# Minibinder design review: a Stenotrophomonas lytic transglycosylase

The starting design was a 64-residue, three-helix minibinder against a lytic transglycosylase from Stenotrophomonas.

Target sequence: MTELHYCDFWFSAKKSARNIINESEAKSRHENHARYTVLVGSTTTPSAIVDVLLGKDMIGVDFLDEHLRERLTYQFQRVASDKLFLSMVVHREFTGKSDNVAKGTCYIFNEDGRLTIIKEAFSPHHLEECSTTHDPIGNYEPVPVFGHYSGLIAEER

Starting binder: NYFFKILEILKKYFSENKILLWFYNRYDIDELEEQLKELKEDDDEEYDEDIEAIELEIEIKKEL

Predicted structure:
């Protein structure tokens, strides 16, 4: 079983959870569309962070590496009452053990099948942008019920 | 930092395409300013890049 913990937010600059809240408070926030954050696996070294902002029609997911750096980020936008669309994915590669990003790739998906890919490298600095198409059917997820985030934290898409 | 650079590019997409981003919407300007204040009070070069990222995010939000 995967442990789930809850907090006000994950402060990425300090790599720490802020204001741990219990399950009852987190559930109340989920039902009232107030902000809360899910820490997957640990309060201090989570494998993933889920920012639940249903009041803004969004859910964000950060997958953390062994140094608590954001190696993969998902943005889900709510497009219907029970339907999320994965609209952006950011993948980062880091330099050694530092927080410095060596390369990043951003995927911007639209429901009509348009896909924009932005690649940036920093040694030397280089930026590429291209557009293509992608079947959007695999980008949809139901809005999670409280406590059940497996569809959002699946890395294989 | 790649995160900082991608925000500059996404500023263009925000104004042209109304793309809503999780990190654009996860904090209000006031919340970002509180985070920024905490990092600046620590006076640690370790946070310089994070400070720049937060400042850029605030700039983008003010432009809508």
């Amino acid at each position: 079983m995967t442990e789930l913990h809850y907090c006000d937010f994950w402060f990425s600059a300090k790599k720490s959870a802020r204001n741990i809240i219990n399950e009852s408070e987190a559930k109340s926030r989920h039902e009232n569309h107030a902000r809360y954050t899910v820490l997957v696996g640990s309060t201090t070294t989570p494998s993933a962070i889920v920012d639940v902002l249903l009041g803004k029609d969004m859910i964000g997911v950060d997958f953390l590496d062994e140094h608590l750096r954001e190696r993969l980020t998902y943005q889900f936008q709510r497009v219907a009452s029970d339907k999320l669309f994965l609209s952006m994915v950011v993948h980062r590669e880091f330099t050694g053990k530092s927080d410095n990003v060596a390369k990043g790739t951003c995927y911007i998906f639209n429901e009509d099948g348009r896909l924009t890919i932005i690649k940036e490298a920093f040694s030397p600095h280089h930026l590429e942008e291209c557009s293509t198409t992608h079947d959007p059917i695999g980008n949809y997820e139901p809005v999670p019920v409280f406590g059940h985030y497996s569809g959002l934290i699946a890395e294989e898409r | 930092n790649y995160f900082f650079k991608i925000l500059e590019i996404l500023k263009k997409y925000f104004s042209e395409n109304k793309i809503l981003l999780w990190f654009y919407n996860r904090y209000d300007i006031d919340e970002l300013e509180e985070q920024l204040k905490e990092l600046k009070e620590d006076d640690d070069e370790e946070y310089d890049e994070d400070i720049e990222a937060i400042e850029l995010e605030i700039e983008i939000k003010k432009e809508l």

Every complex described here was modelled, and every binding outcome is a prediction, not a measurement.

The binder's first helix lay along target I118, E120 and F122. Its loop, from L20 to D28, crossed the target's strands near M88 and Q75 and reached F9, R35 and K56. The other two helices met target F11, A13, K14 and R18. Each design mutated the template, meaning the best binder so far.

## 1. K5S, I19N, Y27F

K5 rested against target E120 and F122, I19 grazed Q75 and I108, and Y27 lay on F9 and R35. The mutations were predicted to enhance affinity, and this became the template. S5 hydrogen-bonded to target E120 and H125, and N19's backbone to Q77, while F27 kept the tyrosine's partners. The new polar contacts may have helped, though no mutation was isolated.

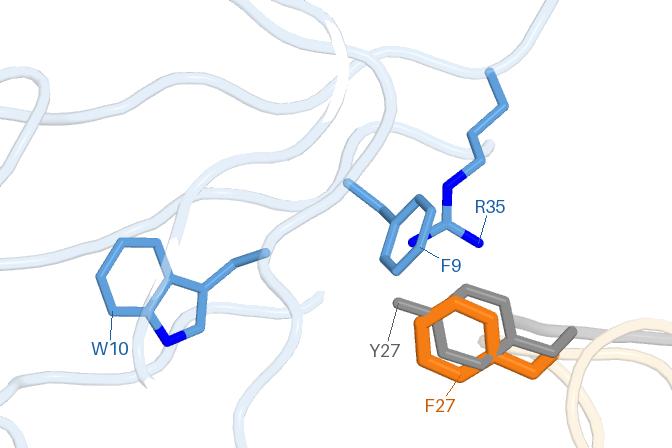
Y27F beside target F9, W10 and R35, with the old side chain gray, the new one orange and target residues blue. Dashes in these pictures mark polar contacts in a single prediction; some don't hold up in repeat predictions, and the text doesn't count them.

## 2. F3E, S5H, F27M, L39M

F3 had no steady partner, S5 bonded to target E120 and H125, F27 touched F9 and R35, and L39 touched F11, A13 and K14. This variant was predicted to bind more weakly than the template. E3 gained a salt bridge to target R92, but H5 lost H125, M27 lost R35 and M39 lost K14, which probably outweighed it.

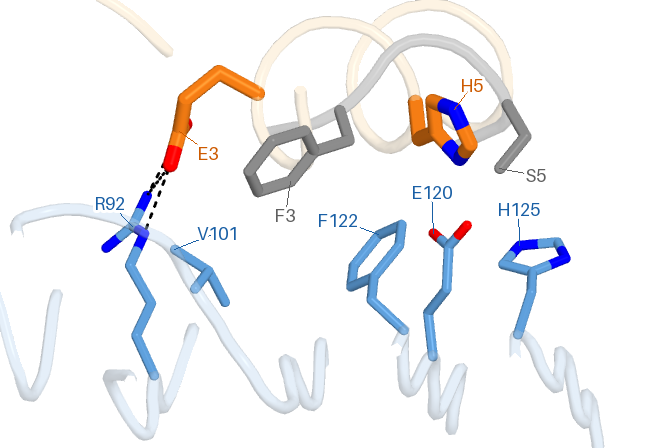
S5H and F3E with target R92, E120, F122 and H125.

## 3. W22A, N25S, Q35M

W22 now only brushed target Q75, N25's backbone bonded to K56, and Q35 leaned on F11. The result was a weaker predicted hit, in a different pose. M35 added target F9, but A22 made only glancing contacts and S25 lacked the K56 bond, suggesting a less secure loop.

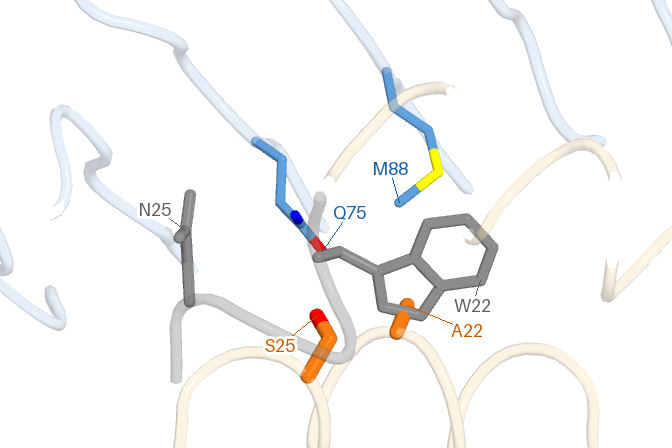
W22A and N25S near target Q75 and M88, with the old binder laid onto the new pose.

## 4. F3K, I6L, K18G, F27P

F3 and K18 had no stable partners, I6 skimmed target E120, and F27 sat on F9 and R35. According to the prediction, these mutations made the binder far worse at holding the target. The pose shifted and P27 made no steady contact. Proline lacks the aromatic face and restricts the backbone, so it plausibly disrupted the loop.

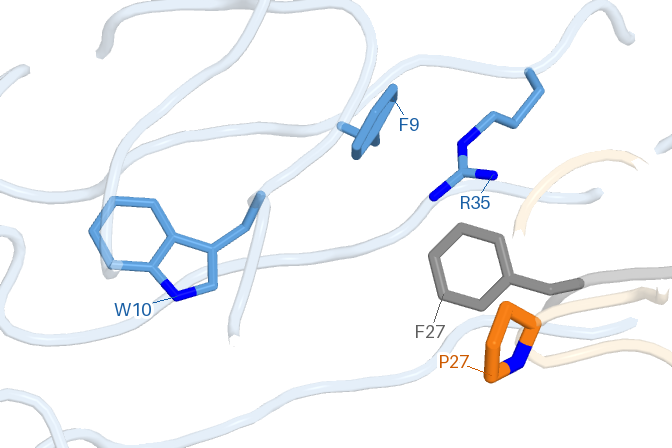
F27P beside target F9, W10 and R35.

## 5. Y13M, L20F, F27D, D42Y

Y13 touched target I108, T116 and E129, L20 touched M88 and I108, F27 covered F9 and R35, and D42 paired with K14. Were the binder to take on these mutations, a large loss of binding would be expected. M13 kept only I108, F20 disengaged, and Y42 traded the salt bridge for a hydrogen bond and packing. D27 paired with target R35 but left F9, so charge apparently could not replace the lost nonpolar contacts.

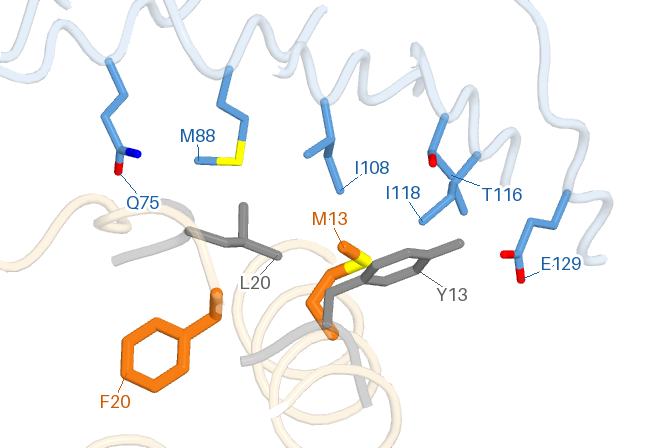
Y13M and L20F with target M88, I108, T116 and E129.

## 6. K18M, N19Y, L21F

Of these residues, only N19 had a steady contact, its backbone bond to target Q77. The variant was expected to bind about as well as the template, which was kept. None of the new residues engaged, and binder S5 lost its bond to target E120. Neither lost bond seemed essential.

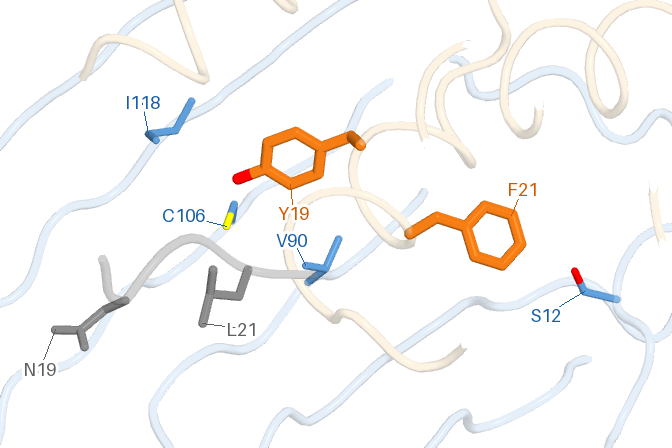
N19Y and L21F with target V90, C106 and I118, the old binder overlaid on the new pose.

## 7. Y2R, I6V, Y13F, Y24L

Y2 and I6 grazed target R92 and E120, Y13 hydrogen-bonded to E129, and Y24 was free. The mutations were predicted to preserve affinity and were not adopted. F13 lay against target I118 and E129 without the bond, and the others hardly engaged. The tyrosine hydroxyl appeared dispensable.

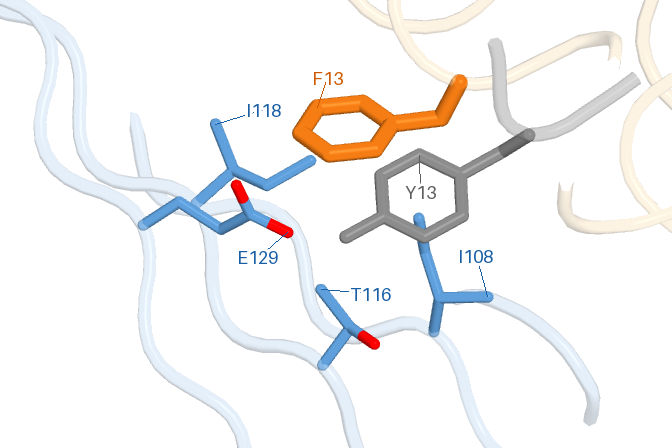
Y13F among target I108, T116, I118 and E129.

## 8. N1S, F3I, K18R, Q35N

N1 brushed target V101, F3 and K18 were unengaged, and Q35 touched F11. This variant was expected to show weaker binding than the template. The pose shifted, with I3 reaching target I108 and R18 pairing with E120, while binder I9 left I118 and L127. The first helix's new contacts seemed a poor trade for its old ones.

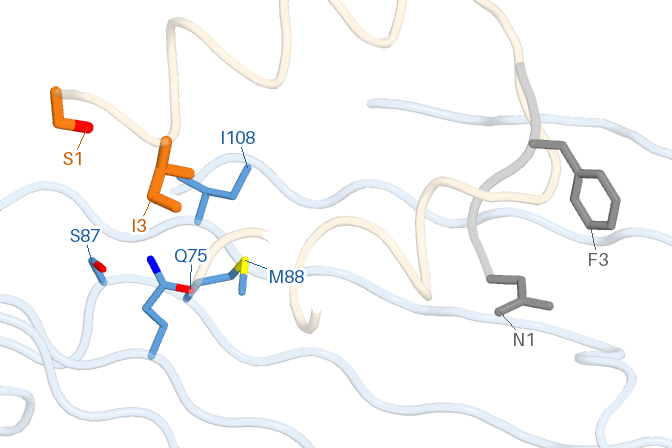
F3I and N1S near target M88 and I108, the old binder superposed on the new pose.

## 9. F3K, W22A, N25S, Q35M

This added F3K, at a position without steady contact, to design 3's mutations at residues facing target Q75, K56 and F11. It was a far weaker predicted hit than the template. S25 again lacked the K56 bond, and binder L39 left target K14. K3 found no partner, so its contacts did not explain the deeper drop.

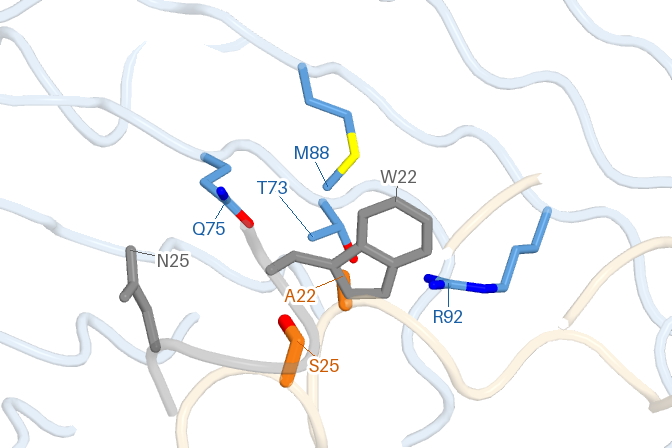
W22A and N25S with target T73, Q75, M88 and R92, the old binder laid onto the new pose.

## 10. F3W, L21F, R26Y, F27W

F3 and L21 were free, R26 formed salt bridges with target D51 and D62, and F27 lay on F9 and R35. According to the prediction, the binder became worse at holding the target. W27 kept its partners and Y26 still touched target M58 and G60, but the salt bridges were gone. That acidic site probably needed a positive charge.

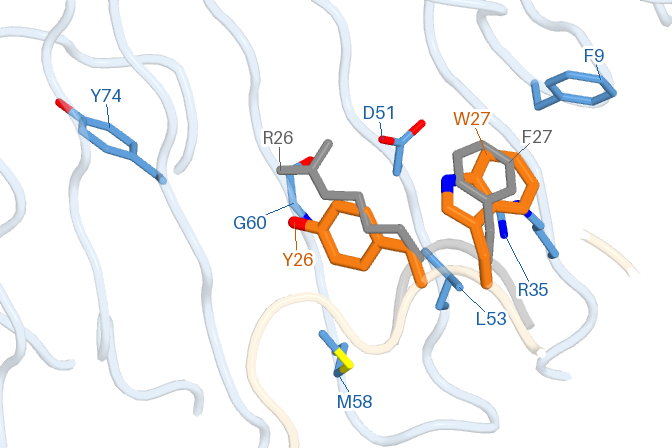
R26Y and F27W with target F9, R35, D51, M58 and G60.

## 11. Y13N, N19I, N25T, D50V

Y13 bonded to target E129, the backbones of N19 and N25 bonded to Q77 and K56, and D50 touched A13. With these mutations, no real change in binding would be expected, and the template stood. I19 disengaged, but N13, T25 and V50 retained E129, K56 and A13 respectively, which may explain the tolerance.

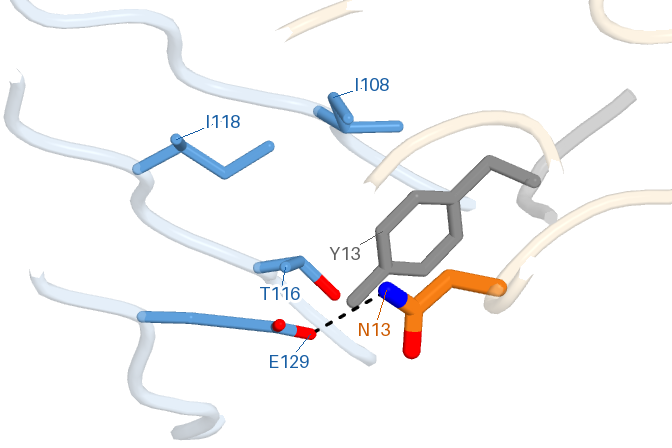
Y13N among target I108, T116, I118 and E129.

## 12. I6L, L20K, L21N, W22A

I6 and W22 skimmed target E120 and Q75, L20 rested on M88 and I108, and L21 was free. The variant was expected to bind more tightly, and it became the template. The pose shifted: K20 lay against target V101 and F122, and the backbones of N19 and N21 bonded to R92. N19 also hydrogen-bonded to target E120 and the C106 backbone, while binder S5 and I9 gave up contacts.

The reseated loop was the likely source of the gain. W22A had also appeared in two designs predicted to be weaker, so it could not take the credit alone.

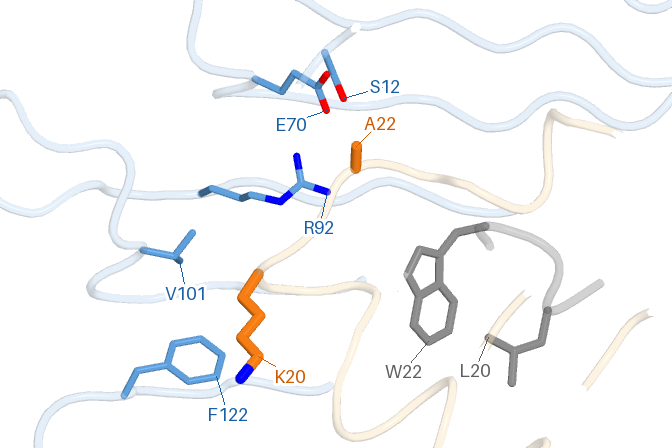
L20K and W22A with target S12, E70, R92, V101 and F122, the old binder overlaid on the new pose.

## 13. N19D, K20L, N21Q, L39M

N19 and N21 bonded to target R92, K20 touched V101 and F122, and L39 touched F11, A13 and K14. The mutations were predicted to reduce affinity sharply. The pose shifted, the R92 bonds vanished, L20 returned to target I108, and M39 kept only F11. Aspartate cannot donate asparagine's side-chain hydrogen bonds and may have been repelled by target E120.

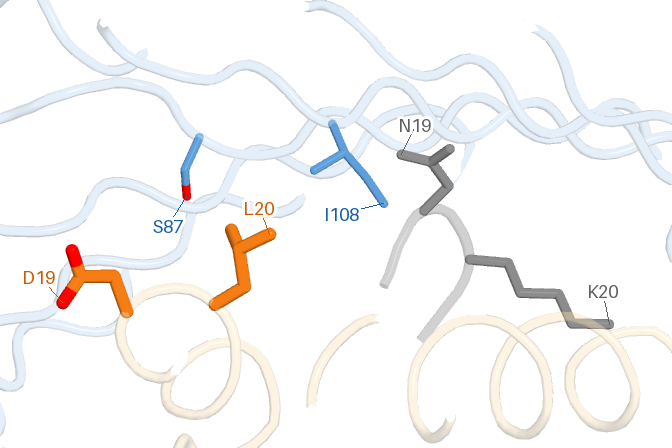
N19D and K20L near target S87 and I108, the old binder superposed on the new pose.

## 14. Y13I, Y24K, N25S

Y13 was now unengaged, Y24 grazed target A13, and N25 hydrogen-bonded to Q75. This variant's predicted binding was weaker than the template's. I13 reached target I108 and K24 bonded to K56 and Q75, but S25 lost its bond and binder N19 left R92 and G104. The shifted loop apparently gave up more than it gained.

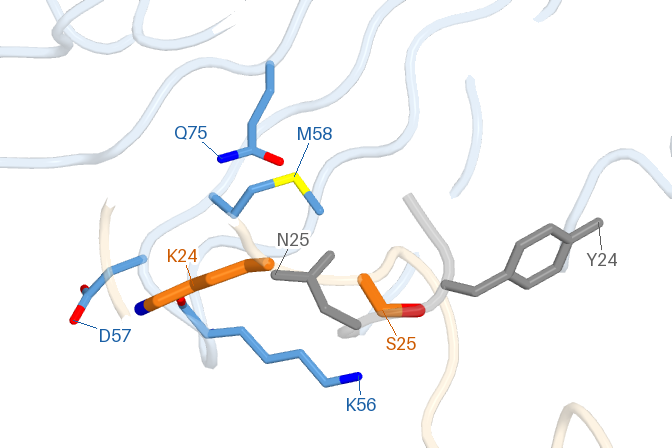
Y24K and N25S with target K56, M58 and Q75, the old binder laid onto the new pose.

## 15. F14I, K20L, F27V, Y47L

F14 had no steady partner, K20 touched target V101 and F122, F27 touched F9 and R35, and Y47 covered A13 and K14. The result was a far weaker predicted hit, posed differently. L20 again went to target I108, while V27 and L47 made only faint contact. The smaller side chains probably could not cover the surfaces the rings had.

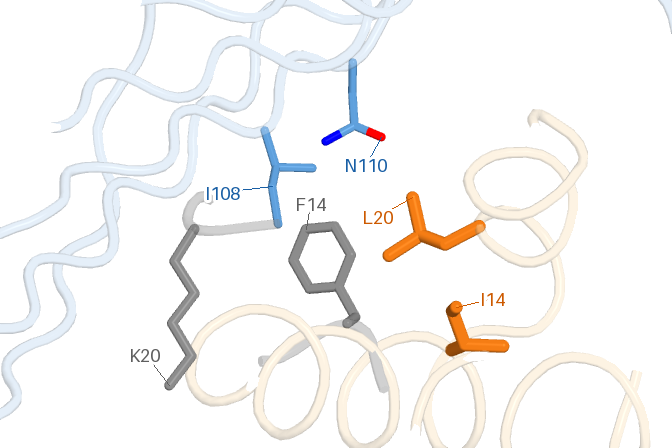
K20L and F14I near target I108 and N110, the old binder overlaid on the new pose.

## 16. N19T, K20N, E31H, D42T

N19 and K20 sat by target F122, while E31 and D42 formed salt bridges with R35 and K14. According to the prediction, the binder became worse at holding the target. T19 disengaged, N20 merely brushed target Q77, H31 lay on F9, and T42 only hydrogen-bonded to K14. Either the displaced loop or the lost charges could have been responsible.

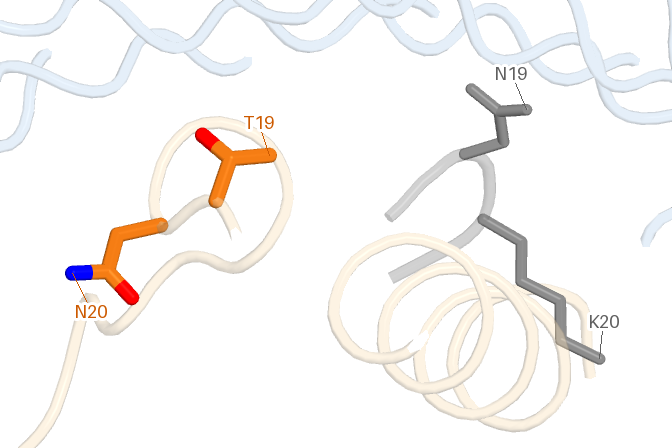
N19T and K20N, the old binder superposed on the new pose, with no target residue close enough to draw.

## 17. F23L, F27Q, Y47P, D50R

F23 nestled among target T73, Q75, M88 and V90, F27 lay on F9 and R35, and Y47 and D50 touched A13. Were the binder to take on these mutations, a large loss of binding would be expected. In a different pose, L23 kept only a backbone bond to Q75, and Q27 and P47 largely let go. R50 paired with target D99 but approached the like-charged K15. Removing so much aromatic surface was the likely cost.

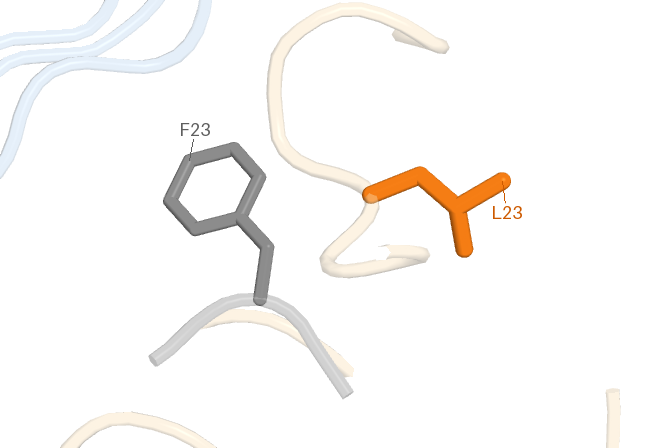
F23L, the old binder laid onto the new pose, with no target residue near enough to draw.

## 18. F23M, N25E, F27M

F23 occupied the patch around target M88, N25 bonded to Q75, and F27 covered F9 and R35. The variant was expected to bind far less tightly. M23 moved to target S12 and E70, and E25 and M27 made only glancing contacts. Flexible methionines seemed poor substitutes for flat rings.

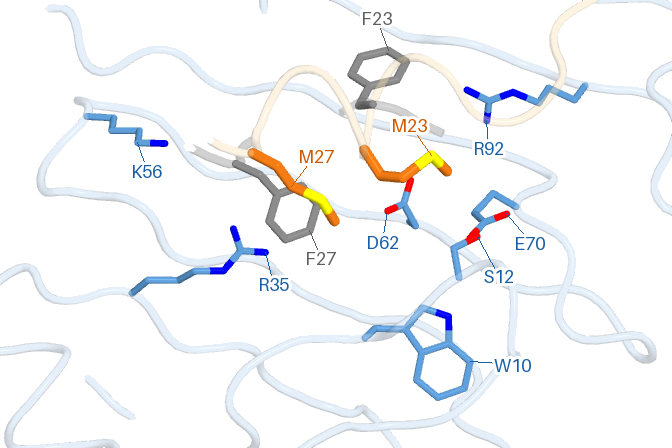
F23M and F27M with target S12, R35, K56 and E70.

## 19. F23M, Q35N, E38D, D50M

F23 sat by target M88, Q35 touched F9 and F11, E38 paired with K14 and R18, and D50 touched A13. The mutations were predicted to reduce affinity greatly. N35, D38 and M50 kept most of those contacts, but M23 retained only a backbone bond to target Q75, and binder N19 left R92. This pointed to F23M, without isolating it.

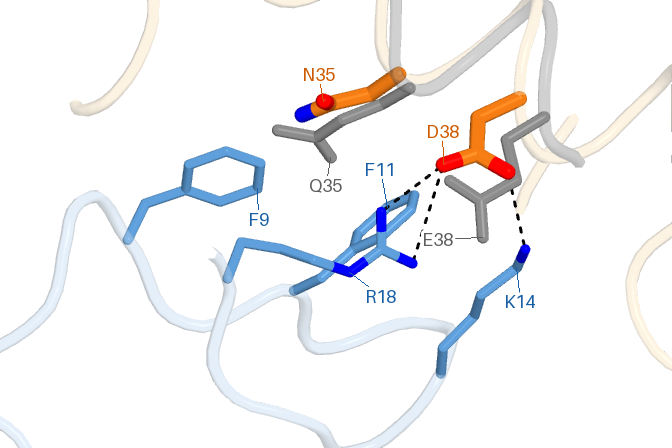
E38D and Q35N with target F9, F11, K14 and R18.

## The resulting binder

Design 12 was the best overall, predicted to bind far better than the start, with a confidently modelled interface. It carried K5S, I19N and Y27F from design 1, plus I6L, L20K, L21N and W22A.

Final binder: NYFFSLLEILKKYFSENKNKNAFYNRFDIDELEEQLKELKEDDDEEYDEDIEAIELEIEIKKEL

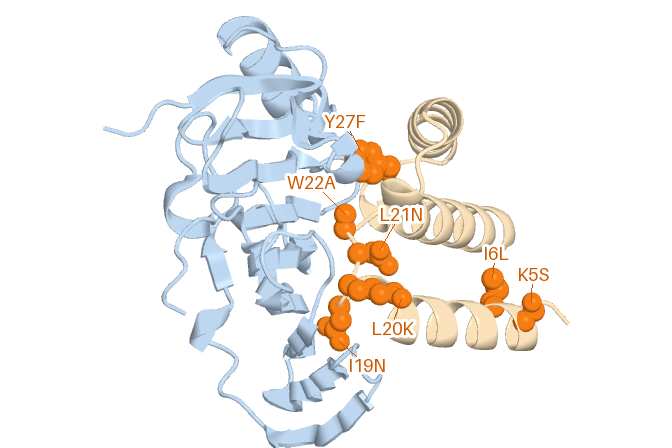
The final complex, with the target pale blue, the binder pale orange and side chains that differ from the start as orange spheres.

## What the target wants

The predictions favored an interface centred on the binder's loop, though mutations came in groups and individual roles remain inferences. In the final pose, N19 supplied a neutral amide for target E120 and the C106 backbone, K20 a long side chain against V101 and F122, and N21 a backbone bond to R92. Phenylalanine suited position 23, by target M88 and V90, and position 27, on F9 and R35. Between them, N25 bonded to target Q75 and R26 offered a positive charge to D51 and D62.

Further along the binder, the models favored acidic D28, E31, E38 and D42 facing target K56, R35, K14 and R18, with L39 and Y47 covering the surface around A13. They argued against non-aromatic residues at 23 or 27, leucine at 20 in the final loop, serine at 25 and an uncharged residue at 26. New salt bridges elsewhere did not rescue designs that disturbed the existing contacts.